Mutating a nanobody against a DUF4352 protein

The target is a DUF4352 domain-containing protein from unclassified Verrucomicrobiota: MYGQQQDQSVEKRLSDLEKRVTALEKASPLSSPLNAASPTPALATKSPLELVAWDARLVRGEDSYDKYEISLTLKNNSDKDIKFIDATVQFADLLGSHIYDITFNPDHLIPAGQSITDTGQYPINQLMPEQARLAQMKKEDVKVTLVVSKLVFTDNSIGQYAP

The binder starts as this nanobody, numbered sequentially: QVQLAETGGGLVQPGGARTLSCAASESIFSRIIIGWYRQAPGKPRELVAEILKKGTLHYGDSLKGRFTISRDNAANTVNLQMNNLAPEDTALYYCNALSAGDDTFKFYWGQGTQVTVSS

All structures and binding changes here are computed predictions, not measurements.

What do E50K and K53F do in the binder's CDR2? The mutant is predicted to bind much more weakly and is discarded. E50 forms a salt bridge with target K83, so a lysine there probably turns attraction into repulsion. F53 also replaces a lysine lying against target F84, but no reliable complex emerges to separate the effects.

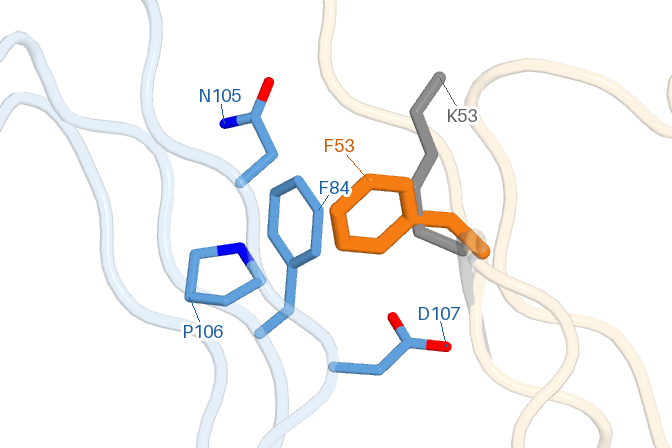
K53F overlaid on the earlier pose near target F84 and D107, with the old side chain gray, the new one orange and target residues blue. Only one of the repeated predictions is pictured each time, with dashes for its possible hydrogen bonds; the text follows the consensus of the predictions, so the two can differ.

How do I32L in CDR1, K54Y and T56D in CDR2, and K106A in CDR3 fare? The calculation strongly disfavors them and leaves the binder's placement uncertain. In the baseline, I32 touches target F84, K54 and T56 hydrogen-bond to target D107, and K106 has no lasting partner. Removing a positive charge and adding a negative one beside D107 plausibly hurts.

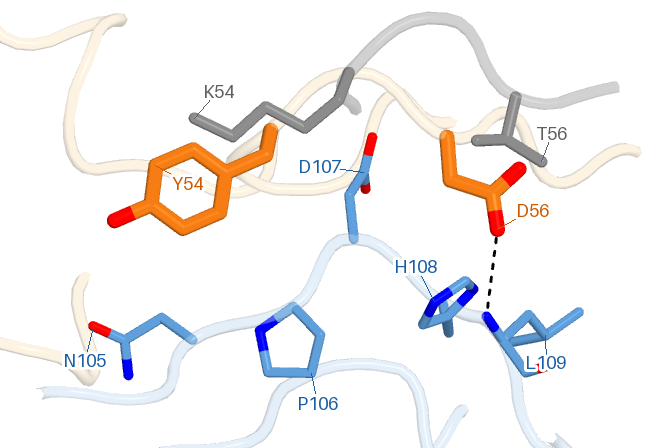
K54Y and T56D beside target N105, D107 and L109.

What about D102N and Y108D in CDR3? Predicted binding is essentially unchanged, so the baseline stays. Neither position holds a steady contact before or after, which may explain the tolerance.

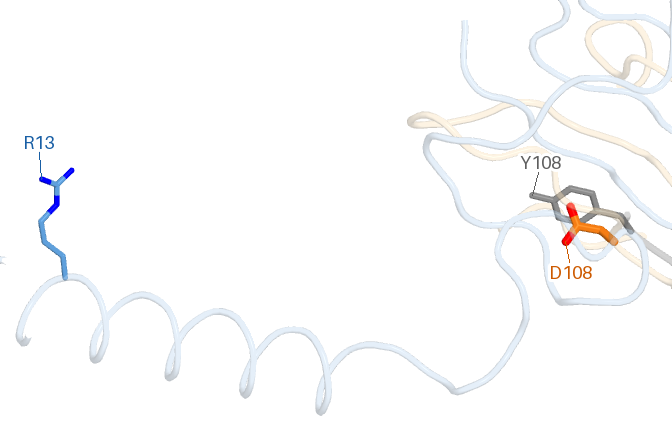
Y108D shown with target R13.

What happens with E26T, I32W and I33E in CDR1 plus T56Y in CDR2? Predicted binding is sharply reduced, and the mutant is dropped without a dependable structure. E26 is uninvolved, but I32 and I33 rest against target F84 and K83. Tryptophan may crowd that spot, and tyrosine may be too long to keep T56's side-chain hydrogen bond to target D107.

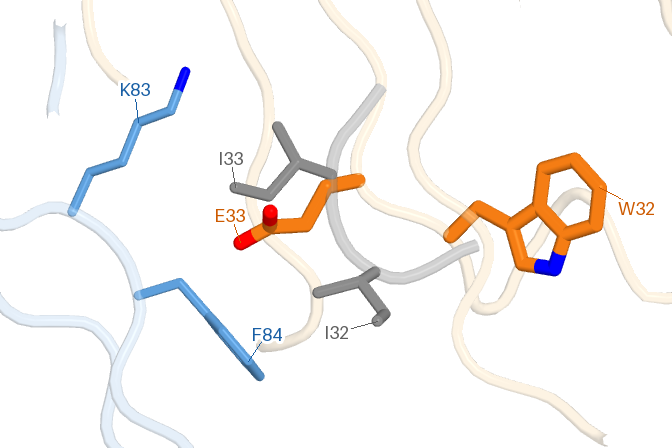
I33E and I32W overlaid on the earlier pose at target K83 and F84.

How does the binder respond to K54R in CDR2 and T104D in CDR3? It is predicted to bind more tightly, and this mutant becomes the baseline. R54 keeps the backbone hydrogen bond to target D107 and gains one to the backbone of target N105. D104 forms a salt bridge with target K150, where threonine had no partner. Either gain could outweigh the contact lost between binder F107 and target V152.

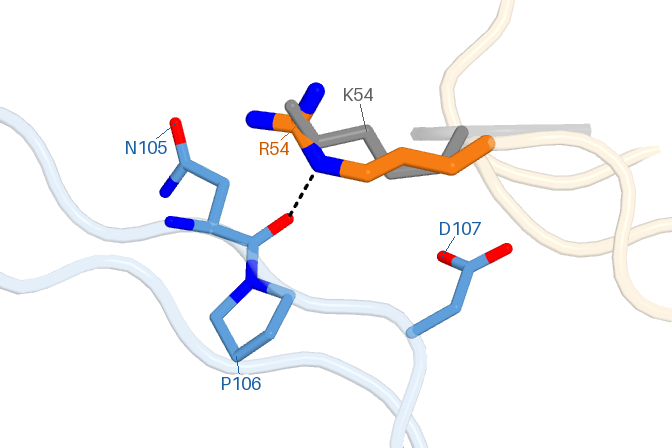
K54R beside target N105, P106 and D107.

What follows from R31M in CDR1 with K53R and H58R in CDR2? Predicted binding is improved, and all three are carried forward. Position 31 stays out of contact, and R53 retains the lysine's contacts with target F84 and D107. R58 trades target L109 for T154 but approaches the like-charged K83, and binder L52 also loses L109. These contacts do not clearly explain the gain.

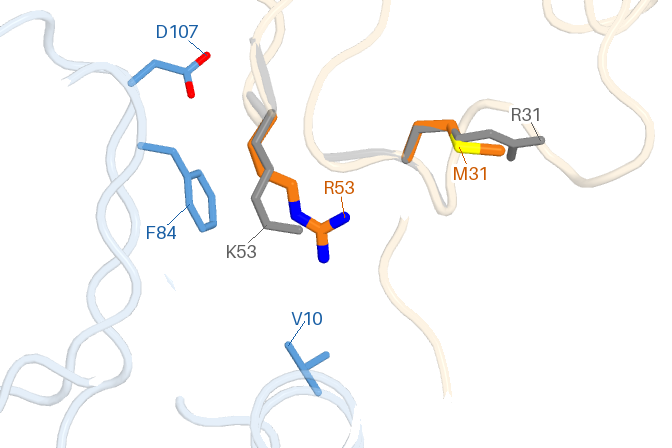
K53R and R31M with target V10, F84 and D107, the old binder overlaid on the new pose.

What comes of I32L in CDR1 with L98M, D103G and D104L in CDR3? The calculation disfavors the mutant, and the baseline stands. L32 still meets target F84, M98 adds F84 to the leucine's contact with target V152, and G103 grazes target K150. Leucine at 104 cannot form a salt bridge, but D104 has no steady one in this baseline either, so the cause is unclear.

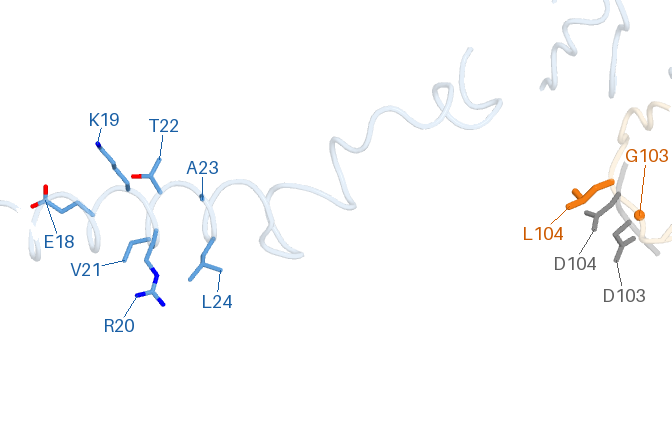
D104L and D103G with the target stretch from E18 to L24.

How do R54P in CDR2 and F105L and F107M in CDR3 perform? The mutant is predicted to bind far more weakly and is set aside, with no trustworthy placement. Proline lacks the backbone NH and charged side chain available to R54 for bonding with target D107 and N105. The CDR3 mutations also remove aromatic rings from a patch including target F84, V152 and I158. Any of these losses could matter.

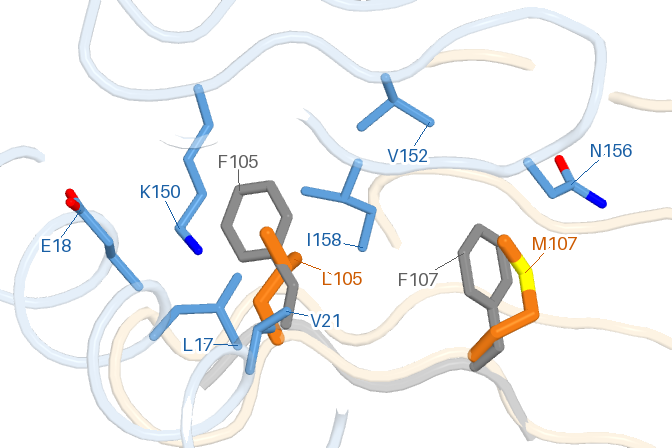
F105L and F107M overlaid on the earlier pose near target K150, V152, N156 and I158.

What is the effect of I32L in CDR1, L52H in CDR2 and N96E in CDR3? Predicted binding is greatly reduced, so none is kept. L32 still touches target F84, H52 adds target K83 to its D107 contact, and E96 turns a faint contact with target N156 into a hydrogen bond. However, the binder's framework Y37 switches from N156 to K83, and binder R53 leaves F84. The new contacts may come at the price of a poorer overall fit.

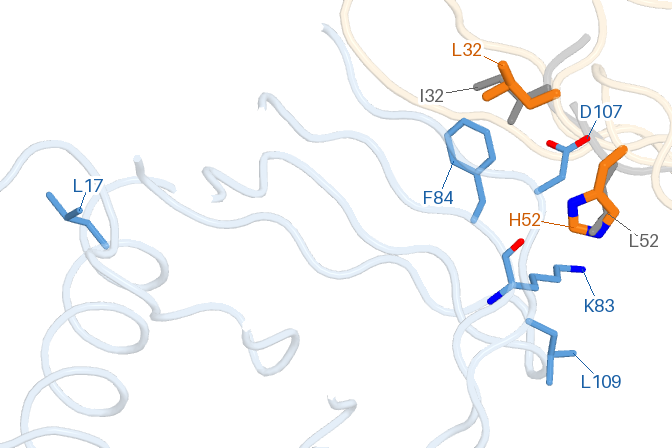
L52H and I32L near target K83, F84, D107 and L109.

What if G55P in CDR2 joins D104E, F105D and Y108L in CDR3? The calculation strongly disfavors this mutant, and it is discarded. P55 loses glycine's backbone hydrogen bond to target D107, as does binder R53. D105 bonds to target Q160, abandoning the phenylalanine's contacts with target F84, K150 and V152, probably a poor exchange. Positions 104 and 108 remain without steady partners.

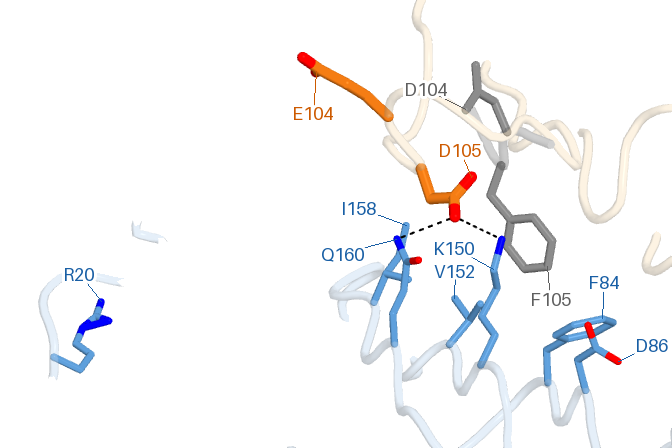
F105D and D104E with target F84, D86, K150, V152 and Q160.

Where do R53S and R54P in CDR2 and S99G in CDR3 lead? Predicted binding is heavily reduced, no convincing complex forms, and the baseline remains. S99 has no steady contact, whereas both arginines hydrogen-bond through their backbones to target D107. Removing their positive charges and introducing proline likely undermines the hold on this acidic loop.

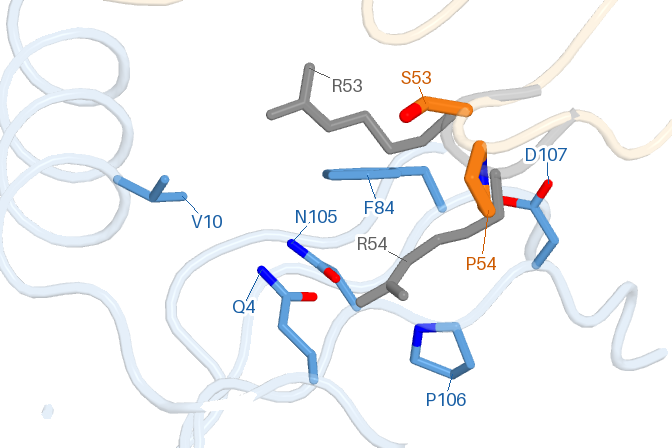
R54P and R53S overlaid on the earlier pose near target F84, N105 and D107.

How do F29S and I32P in CDR1, L52F in CDR2 and F107I in CDR3 turn out? The mutant is favored by the calculation and becomes the baseline. P32 keeps target F84 and adds target D107, while the larger F52 extends from D107 to target K83 and L109. I107 keeps target N156 and I158 but loses V152, and position 29 stays free. As the binder resettles, its G55 releases D107 and its R53 leaves F84, but R53 and R54 gain salt bridges to target D107 and D118. That pairing may drive the improvement, though no single mutation can take credit.

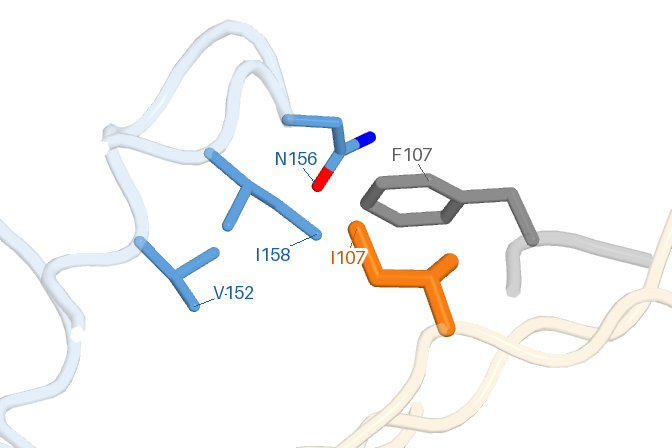
F107I beside target V152, N156 and I158.

What do L98F and D104F do in CDR3? The mutant is predicted to bind much more weakly and is dropped. F98 keeps target V152 but swaps F84 for K83 and N156. F104 only brushes target K150, with which D104 forms a salt bridge in this baseline, and binder P32 loses target D107. The rings probably cost both a charge pair and a close fit.

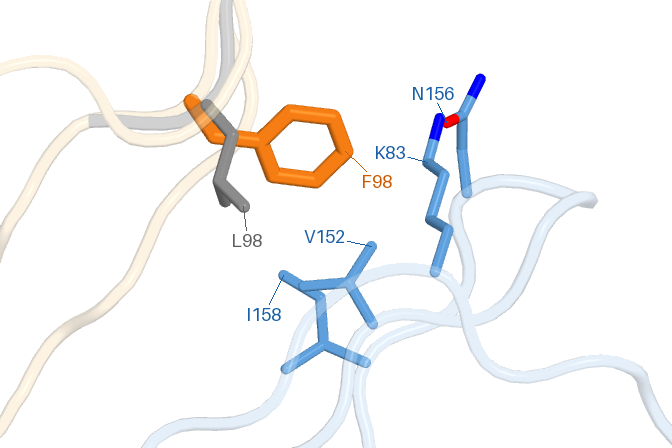
L98F near target K83, V152 and N156, the old binder overlaid on the new pose.

What about E50W, R53W and R58Y in CDR2 with F105L in CDR3? They are strongly disfavored by the calculation, leaving the baseline in place. W50 touches target K83, L109 and T154 but forfeits the K83 salt bridge. W53 loses the arginine's bonds to target N105 and D107, Y58 loses target T154, and L105 retains only target F84. Added hydrophobic bulk seems a poor substitute for paired charges and hydrogen bonds.

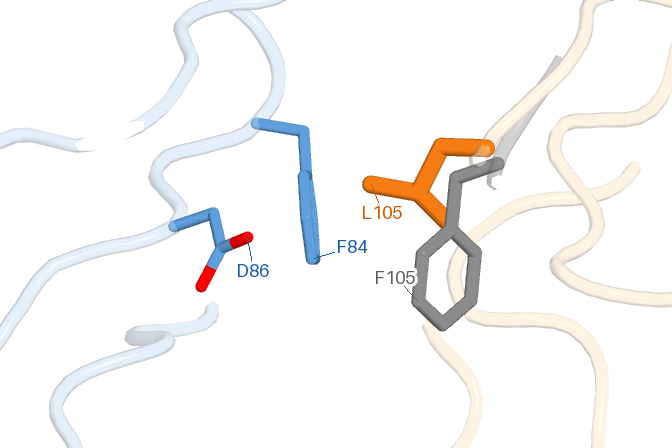
F105L near target F84 and D86, the old binder overlaid on the new pose.

How does P32Y in CDR1 work with L98I in CDR3? Predicted binding is greatly reduced, and neither is retained. I98 touches target F84 and V152 just as leucine does. Y32 keeps F84 but loses target D107, whose salt bridge passes from binder R53 to R54. Tyrosine's bulk or isoleucine's branching may nudge the loops out of place.

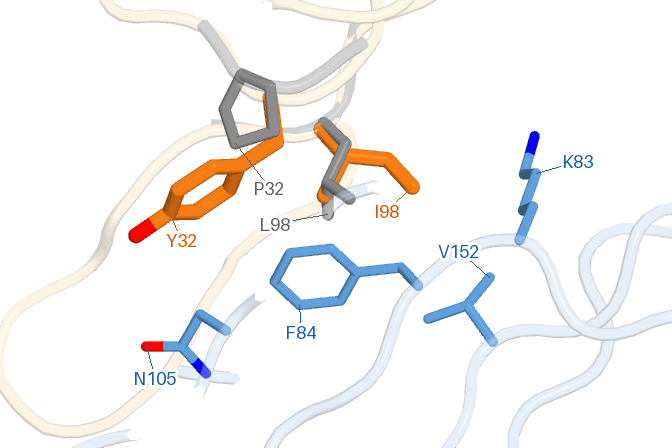
P32Y and L98I near target K83, F84 and V152, the old binder overlaid on the new pose.

What happens with E50L and T56I in CDR2? The mutant is predicted to bind far more weakly and is discarded. L50 touches target K83 but cannot pair with its charge. I56 moves from a glancing contact with target L109 to lie against target D107, while binder F52 loses K83. The missing salt bridge is a likely cause, consistent with the other replacements of E50.

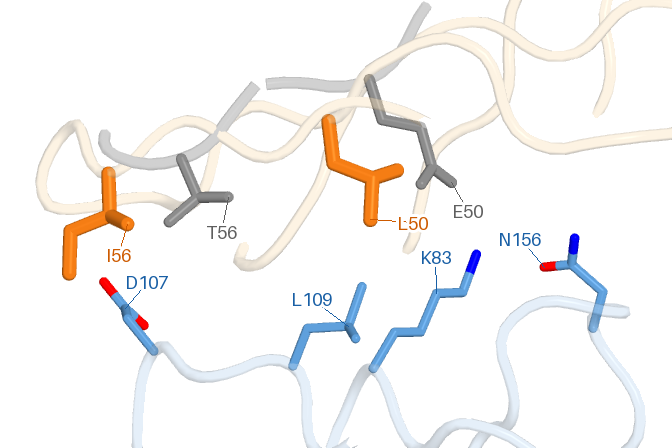
E50L and T56I among target K83, D107, L109 and N156.

What results from P32L in CDR1 and F52Y in CDR2? The calculation strongly disfavors the pair, so the baseline holds. L32 keeps target F84 but loses D107. Y52 gains a hydrogen bond to the backbone of target K83 but leaves target L109, and binder R53 loses its bonds to target N105 and D107. Even an added hydroxyl and a changed aliphatic residue appear enough to unsettle the loops.

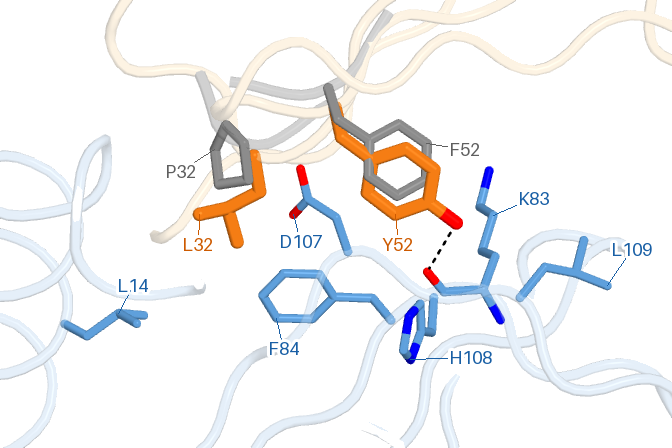
F52Y and P32L near target K83, F84, D107 and L109, the old binder overlaid on the new pose.

The best design carries F29S, R31M, I32P, L52F, K53R, K54R, H58R, T104D and F107I. It has a confidently modelled interface and is predicted to bind much more tightly than the start: QVQLAETGGGLVQPGGARTLSCAASESISSMPIIGWYRQAPGKPRELVAEIFRRGTLRYGDSLKGRFTISRDNAANTVNLQMNNLAPEDTALYYCNALSAGDDDFKIYWGQGTQVTVSS

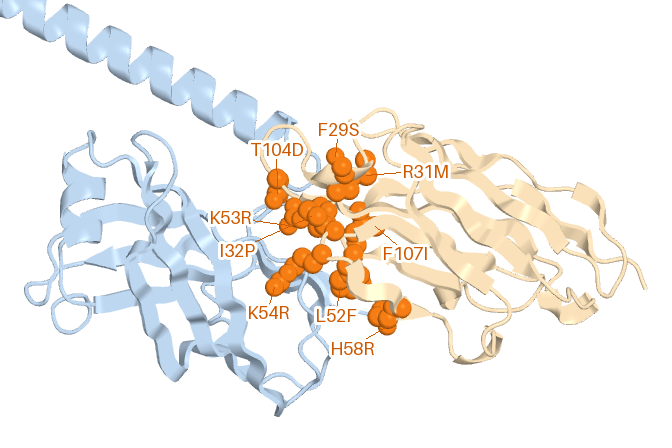
The final complex, with the target pale blue, the binder pale orange and side chains that differ from the start as orange spheres.

The predictions favor complementary charges around a close-fitting hydrophobic patch, although mutations always came in groups and individual roles are inferred. Target K83 suits an acidic partner at binder position 50, and target K150 an aspartate at 104. The target loop around D107, together with D118, suits arginines at binder positions 53 and 54, whose backbones also hydrogen-bond to D107.

For packing, the calculation favors binder P32, L98 and F105 against target F84, with L98 also covering V152. Binder I33 and F52 span target K83 and D107, R58 meets target L109 and T154, and I107 rests on target N156 and I158, while binder Y37 hydrogen-bonds to N156.

The predictions argue against replacing binder E50 or F105, putting proline at 54 or 55, or using bulky aromatics at 32, 53, 98 or 104. They also caution against histidine or tyrosine at 52, since a new contact can coincide with the loss of more useful ones elsewhere.